Engineer: Which surface does this nanobody cover on its target, a STAS/SEC14 domain-containing protein from Cytophagales?

The target is: MLPALTTPYCEVYLHLGPAAALEMRWLSYVPSAEFRANVEQALALARRQPLLGWVADDRLLGAVRPRDLDWVLQTVLPAIEAAGVERFALLESQDAINRMTIAGMYEQALPARDFEVRQFMDNNVARAWATGHDQAL

The starting binder is: QVQLQESGGGLVQPGGSLRLSCAASGFTFSKDGMSWVRQAPGEGREWVSAISDGGTFIYYADSVKGRFTIARDNVKNTLYLLMDSLKSDDTAVYYCARLSRNVRRNTFDLIWGQGTQVTVSS

In silico complex, binder last:
């Protein structure tokens, strides 16, 4: 696990296993401008090497606004796919409303995408799957 | 305009079962996440369960897991809550809630129904 970016709102890590994965871990509620700026920095890092996986650690993420979710749907998810990501590991927000708004976005968007979304309760299991180091056979 | 009408509440003994329904109109039901929220006398609102617009993602509060089942029928525009193994602590007014996109305010808002009373008493 290699630290790639640290801001007041998030931590970004590069994980190396059989393949590479990028982890974006939110630390708190984040305002719209900072949400987009941090995501753009993570996307810039993702473009620097091939990735199999993306780990979205949303457990501490606060509410994300409708226009920011639309931006994720229209811009971020296509960019993640273009980086070669096939495995999207989601650790869901502890906030019930935020969890459901994000799940609704994925439910509408993901049939058109080439990557698989899986939900996890444990970071280590998510990282193992996202890097191609599966425990289940 | 937008209407959420709950029904199916009533008086039941501990260990009993109830089915709540919420008839929805005035919006595109299949495009919005739905939830059940309850409010006991003298207490704040407590989230109970939620279901995504397509029904793929389902969530429960720990206090009701294994006892309650949420479902939706996007053809009939109806939300359900099947409540089994009811306890006295489940006594509350149960509200159907729509998770509404407010693009102008850039927020998600919960829009509430009228509520239906559930009373669990021996």
């Amino acid at each position: 696990m290699l630290p790639a970016l640290t801001t007041p709102y998030c931590e970004v890590y590069l994980h190396l296993g059989p393949a590479a994965a990028l982890e974006m871990r939110w630390l708190s509620y984040v305002p719209s401008a900072e949400f987009r700026a941090n995501v753009e920095q993570a996307l810039a890092l993702a473009r620097r090497q091939p990735l199999l996986g993306w780990v979205a650690d949303d457990r501490l993420l606060g509410a994300v606004r409708p226009r920011d979710l639309d931006w994720v749907l229209q811009t971020v998810l296509p960019a993640i796919e273009a980086a070669g990501v096939e495995r999207f590991a989601l650790l869901e927000s502890q906030d019930a409303i935020n969890r459901m708004t994000i799940a609704g976005m994925y439910e509408q968007a993901l049939p058109a995408r080439d990557f698989e979304v899986r939900q996890f309760m444990d970071n280590n299991v998510a990282r193992a799957w996202a890097t191609g180091h599966d425990q289940a056979l | 305009q937008v209407q959420l009408q709950e029904s199916g509440g009533g008086l039941v003994q501990p260990g009993g079962s109830l089915r709540l329904s919420c008839a929805a109109s005035g919006f595109t039901f299949s495009k919005d996440g739905m939830s059940w929220v309850r409010q006991a006398p003298g207490e704040g609102r407590e989230w109970v369960s939620a279901i995504s617009d397509g029904g793929t993602f389902i969530y429960y509060a720990d206090s009701v897991k294994g006892r309650f089942t949420i479902a939706r029928d996007n053809v009939k525009n109806t939300l359900y809550l099947l409540m089994d193994s009811l306890k006295s602590d489940d006594t509350a007014v149960y509200y159907c809630a729509r998770l509404s996109r407010n693009v102008r305010r850039n927020t998600f808002d919960l829009i509430w129904g009228q509520g239906t009373q559930v009373t669990v008493s021996s």

Analyst: It covers two mostly helical stretches of the target, Val64 to Asp70 and Ala96 to Glu107, plus nearby Glu92 and Gln119. Numbering is sequential along each chain, with no antibody scheme. Every complex here is a computed model, and every outcome is predicted rather than measured.

Engineer: What happens with Y59R and R101G together?

Analyst: The binder's Tyr59, in CDR2, hydrogen-bonds to target Glu92 and rests against Arg99 and Ala103. Its Arg101, in CDR3, touches target Pro66 and forms a salt bridge with Asp70. Predicted binding is far weaker, with no reliable pose, so the start remains the current lead. Losing either set of contacts could be responsible.

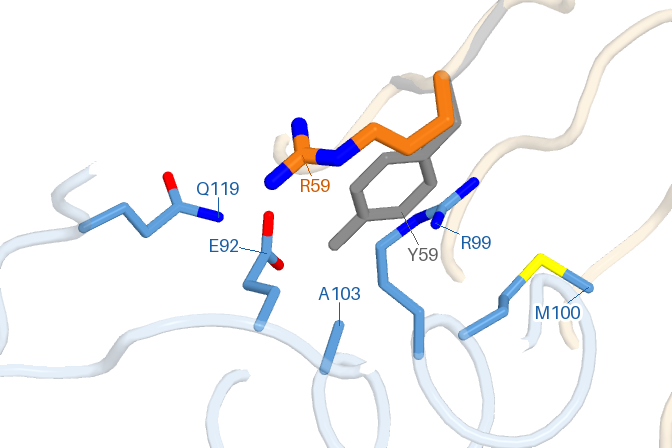
Y59R is overlaid on the earlier pose near target Glu92, Arg99 and Ala103, with the old side chain gray, the new one orange and target residues blue. The close-ups each come from a single predicted structure, whose polar contacts are dashed; only those that persist from model to model count as bonds in the text.

Engineer: And L110N?

Analyst: Leu110, in the binder's CDR3, has no consistent contact with the target, yet the substitution makes predicted binding much weaker. No dependable pose emerges, and the contacts don't explain the loss. The leucine may help support the loop's shape.

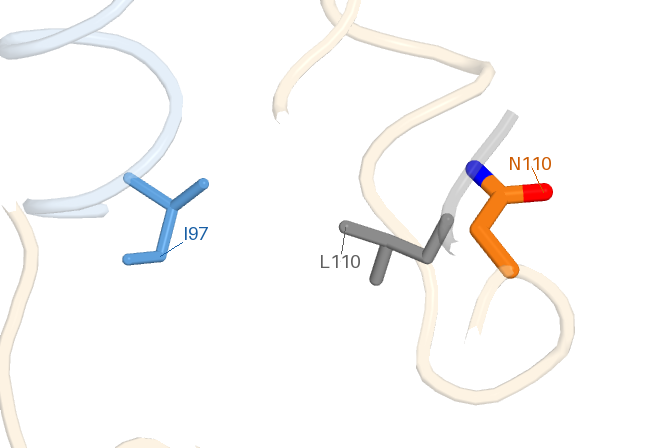
L110N is shown beside target Ile97.

Engineer: What does F108Y do?

Analyst: Phe108, also in CDR3, lies against target Pro66, Leu69 and Thr101. With tyrosine, predicted binding is stronger, and this design becomes the current lead. The ring keeps the same partners. Its hydroxyl may suit a partly polar site, although no new hydrogen bond from it appears.

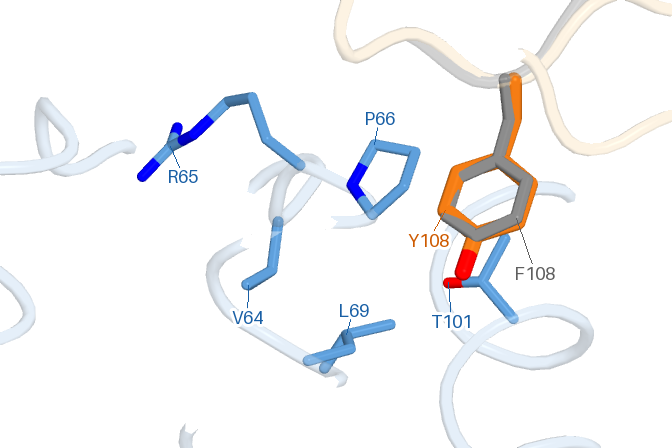
F108Y is shown among target Pro66, Leu69 and Thr101.

Engineer: How about G54N on that lead?

Analyst: Gly54, in CDR2, hydrogen-bonds through its backbone to target Glu107. Predicted binding becomes far weaker, and the binder cannot be placed with confidence. Asparagine might disturb the loop around that glutamate.

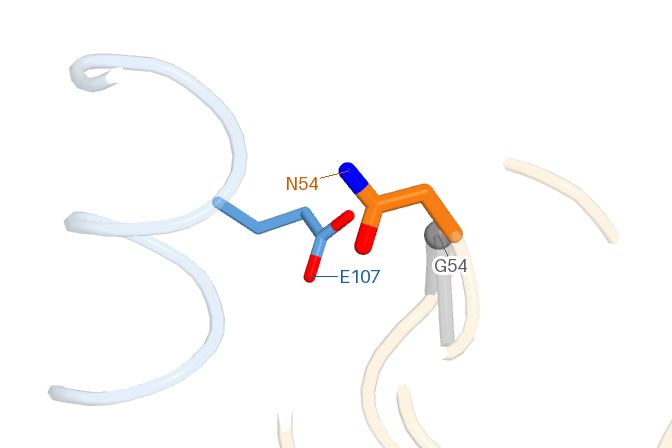
G54N is overlaid on the earlier pose beside target Glu107.

Engineer: What about Y108H?

Analyst: The binder's Tyr108 sits on target Pro66, Leu69 and Thr101. Histidine gives much weaker predicted binding and an uncertain pose. A smaller, more polar ring probably covers this largely nonpolar patch less well.

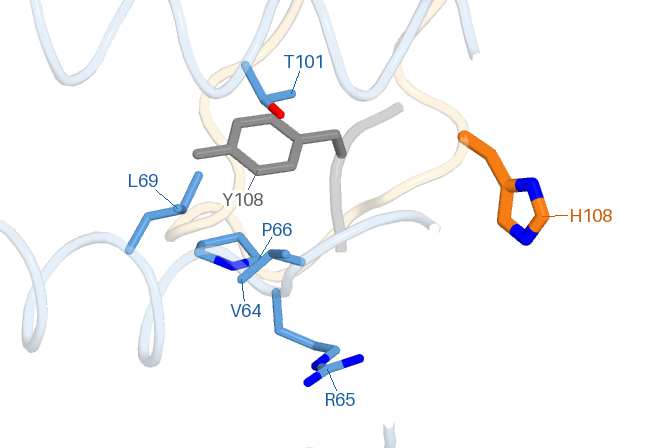
Y108H is overlaid on the earlier pose near target Pro66, Leu69 and Thr101.

Engineer: How does G54H fare?

Analyst: It replaces the same binder glycine whose backbone bonds to target Glu107. Predicted binding is essentially unchanged, so the current lead keeps Gly54. Histidine preserves the bond and also leans on the glutamate. Elsewhere, binder Asp53 gains a backbone bond to that glutamate, while binder Trp47 and Val103 settle against target Met100 and Arg67, respectively. Glycine therefore seems dispensable, and lack of room alone cannot explain the asparagine result.

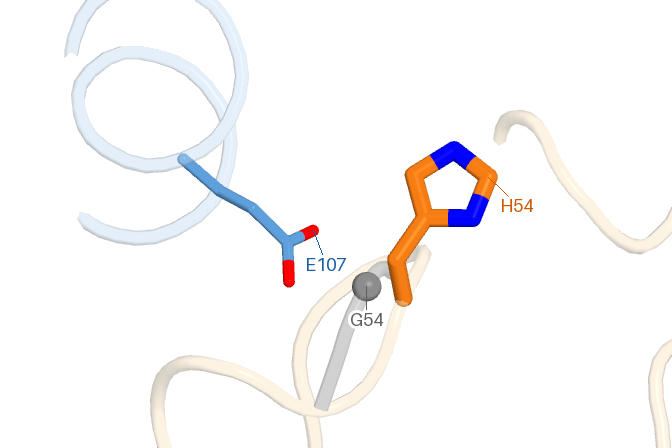
G54H is shown beside target Glu107.

Engineer: Suppose V103T is combined with Y108F?

Analyst: In CDR3, Val103 bonds through its backbone to target Arg67, and the binder's Tyr108 covers target Pro66, Leu69 and Thr101. This design has weaker predicted binding than the current lead. Both new residues keep those contacts, but binder Arg104 loses a backbone bond to target Arg67, while binder Asp53 gains one to target Glu107. Undoing the favorable tyrosine could account for the decline, leaving threonine's effect unclear.

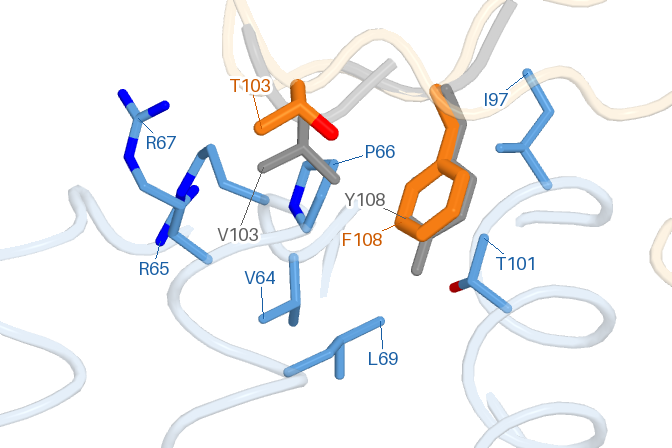
V103T and Y108F are shown with target Pro66, Arg67, Leu69 and Thr101.

Engineer: What comes of N106E?

Analyst: Asn106, in CDR3, nestles against target Arg65 and Arg67 and hydrogen-bonds to the latter's backbone. Predicted binding is weaker. Glutamate forms salt bridges with both arginines, but the snug fit and that hydrogen bond disappear, as do the backbone bonds from binder Val103 and Arg104 to target Arg67. The charge suits the site, but the longer side chain probably displaces the loop.

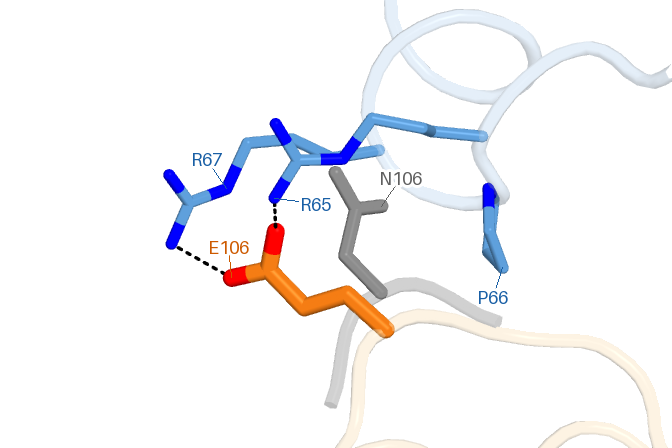
N106E is shown with target Arg65, Pro66 and Arg67.

Engineer: And D53V with N106T?

Analyst: Asp53, in CDR2, touches target Glu107, putting like charges close together, while binder Asn106 holds target Arg65 and Arg67. The pair leaves predicted binding far weaker, without a trustworthy pose. Both new side chains branch near the backbone and might strain their loops, but their effects cannot be separated.

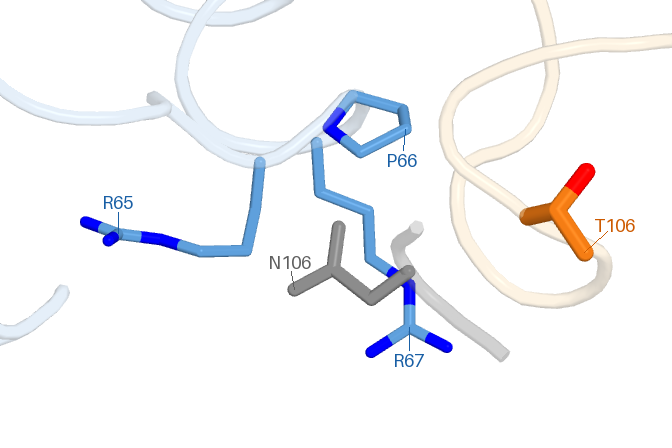
N106T is overlaid on the earlier pose near target Arg65, Pro66 and Arg67.

Engineer: What is the effect of S35E?

Analyst: Ser35, in CDR1, only grazes target Met100. Predicted binding is much weaker with glutamate, and no convincing complex forms in the model. A longer, charged side chain is probably hard to bury beside a nonpolar methionine.

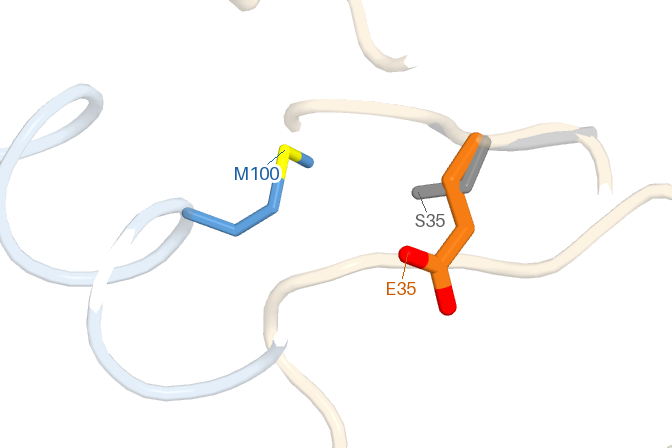
S35E is overlaid on the earlier pose beside target Met100.

Engineer: What about S52T together with N106D?

Analyst: Ser52, in CDR2, hydrogen-bonds to target Glu107. Binder Asn106 lies against target Arg65 and Arg67, bonding to the latter's backbone. Predicted binding is far stronger, and both substitutions join F108Y in the current lead.

Threonine keeps the hydrogen bond and, with its extra methyl group, reaches target Met100 and Ala103. Aspartate keeps asparagine's contacts and adds salt bridges to both arginines. Binder Asp53 also gains a backbone bond to target Glu107, though binder Arg104 loses its own to target Arg67. Aspartate plausibly supplies glutamate's charge without the extra length, but neither substitution can be credited alone.

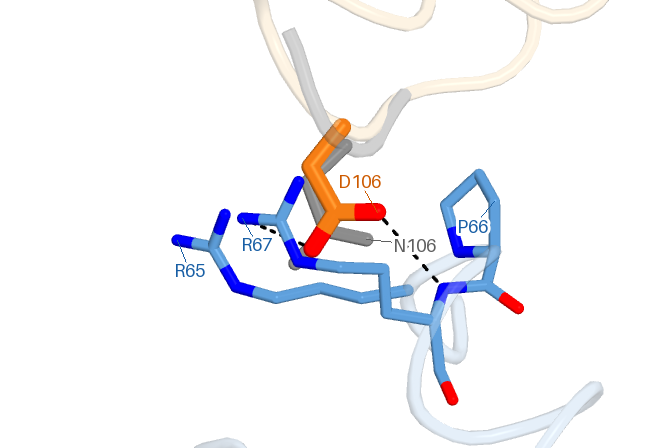
N106D is shown with target Arg65, Pro66 and Arg67.

Engineer: How do R101F and T107D affect that lead?

Analyst: Binder Arg101 touches target Pro66 and pairs with Asp70, while Thr107, in CDR3, just brushes the same proline. Much weaker predicted binding follows. Phenylalanine meets target Arg65 and Pro66 but cannot make the salt bridge, and the new aspartate scarcely reaches target Ala63. Binder Tyr108 picks up target Ala63, Val64 and Ile97, but binder Leu99 leaves target Thr101, and binder Asp106 loses its bond to the target's Arg67 backbone. This suggests an unfavorable shift of CDR3, which either substitution could cause.

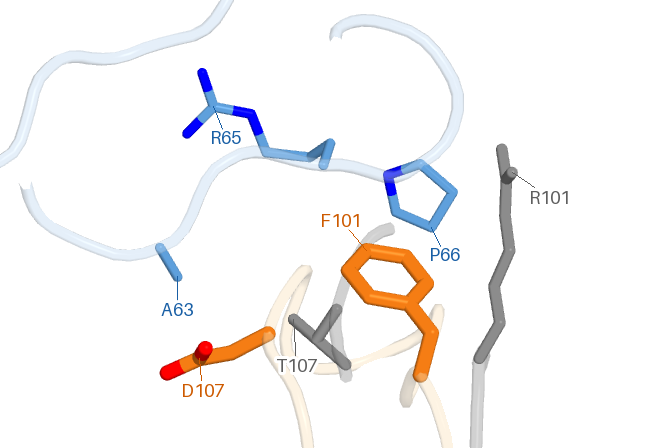
R101F and T107D are shown near target Ala63, Arg65 and Pro66, with the earlier binder overlaid on the new pose.

Engineer: And Y59M?

Analyst: In the current lead, Tyr59 hydrogen-bonds to target Glu92 and lies across it, Arg99, Met100 and Ala103. Methionine makes predicted binding far weaker. It retains most of those neighbors but loses the hydrogen bond and target Met100. Binder Thr52 also parts from that residue, although binder Ser35 now meets it and binder Trp47 reaches target Arg99. The site seems to favor a broad ring with a polar tip over a flexible nonpolar chain.

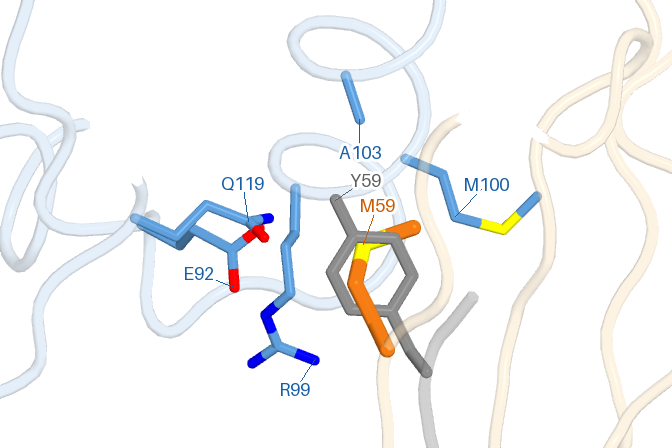
Y59M is shown with target Glu92, Arg99, Met100 and Ala103.

Engineer: What happens with Y108K?

Analyst: The binder's Tyr108 ring rests on target Pro66, Leu69 and Thr101. With lysine, predicted binding is much weaker and the pose is unresolved. Together with the histidine result, this suggests the patch prefers a large, mostly nonpolar ring.

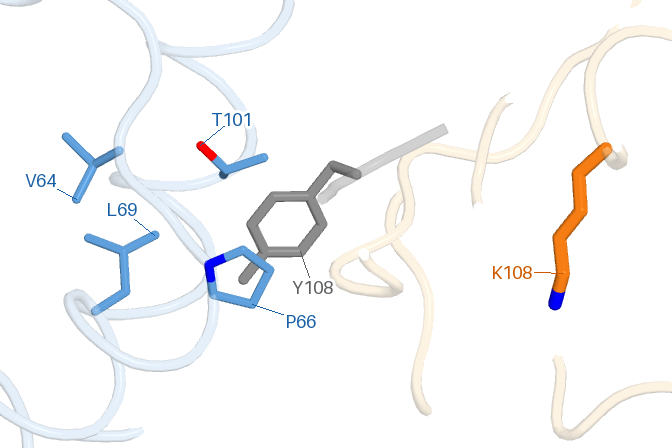
Y108K is overlaid on the earlier pose near target Pro66, Leu69 and Thr101.

Engineer: How does D53S compare?

Analyst: Binder Asp53 bonds through its backbone to target Glu107, with their negative charges close together. Predicted binding is stronger, so Ser53 enters the current lead. Serine keeps the backbone bond and adds one from its hydroxyl to the same glutamate, probably turning a repulsion into an attraction.

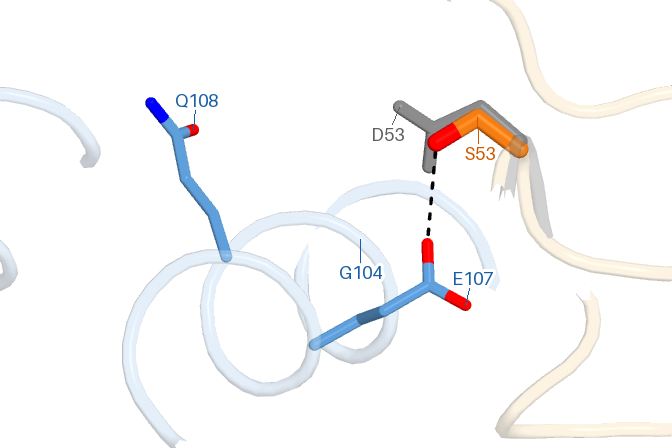
D53S is shown with target Gly104, Glu107 and Gln108.

Engineer: What does A50W do?

Analyst: Ala50, in CDR2, sits against target Met100. Tryptophan gives weaker predicted binding and is not kept. It spreads over target Arg99, Met100 and Ala103, and binder Trp47 also reaches the methionine. However, binder Thr52 loses that methionine, binder Phe57 loses target Gln119, and binder Tyr59 no longer hydrogen-bonds to target Glu92. The bulky ring probably crowds well-placed neighbors.

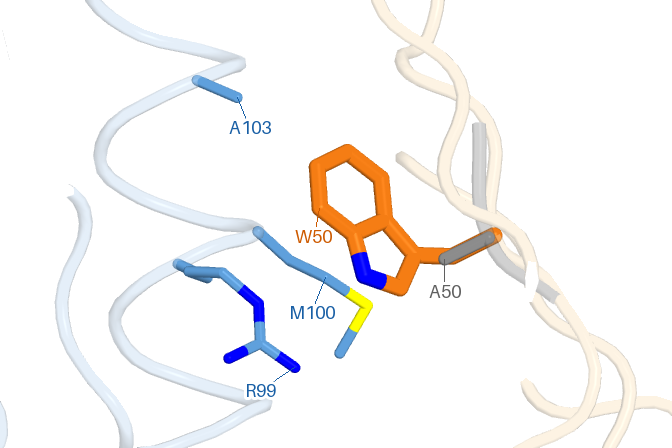
A50W is shown with target Arg99, Met100 and Ala103.

Engineer: Which design ranks highest overall?

Analyst: The one carrying S52T, D53S, N106D and F108Y. Its predicted binding is far stronger than the start's, and its interface is modeled with confidence.

Its sequence is: QVQLQESGGGLVQPGGSLRLSCAASGFTFSKDGMSWVRQAPGEGREWVSAITSGGTFIYYADSVKGRFTIARDNVKNTLYLLMDSLKSDDTAVYYCARLSRNVRRDTYDLIWGQGTQVTVSS

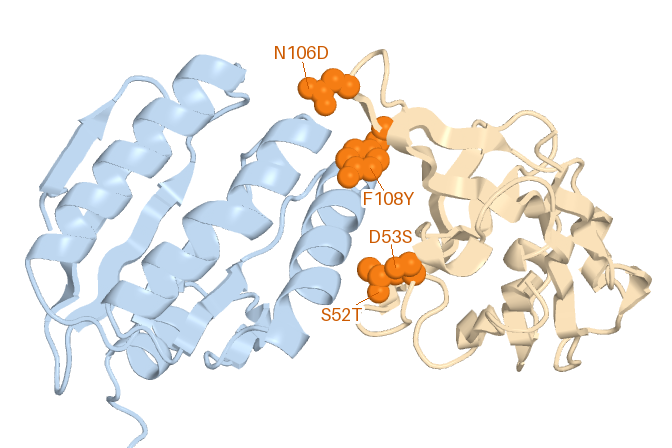
The whole final complex shows the target in pale blue and the binder in pale orange, with side chains that differ from the start as orange spheres.

Engineer: So what does this target want from a binder?

Analyst: The predictions favor surrounding target Glu107 with hydrogen bonds from binder positions 52 to 56, using the backbone and small hydroxyl side chains, with no negative charge at 53. Along the same target helix, they favor a small binder residue at 50 beside the rings of Phe57 and Tyr59, whose hydroxyl reaches target Glu92.

In CDR3, the preferred design has tyrosine at 108 for the target's Pro66, Leu69 and Thr101 patch, a short acid at 106 for target Arg65 and Arg67, and arginine at 101 for target Asp70. Binder Leu99 covers target Met100 and Thr101, and binder Leu110 now rests on target Ile97.

The predictions argue against glutamate at binder position 35 or 106, tryptophan at 50, asparagine at 54 or 110, methionine at 59, and histidine or lysine at 108. Added charge or bulk appears to help only when the surrounding interface keeps its fit.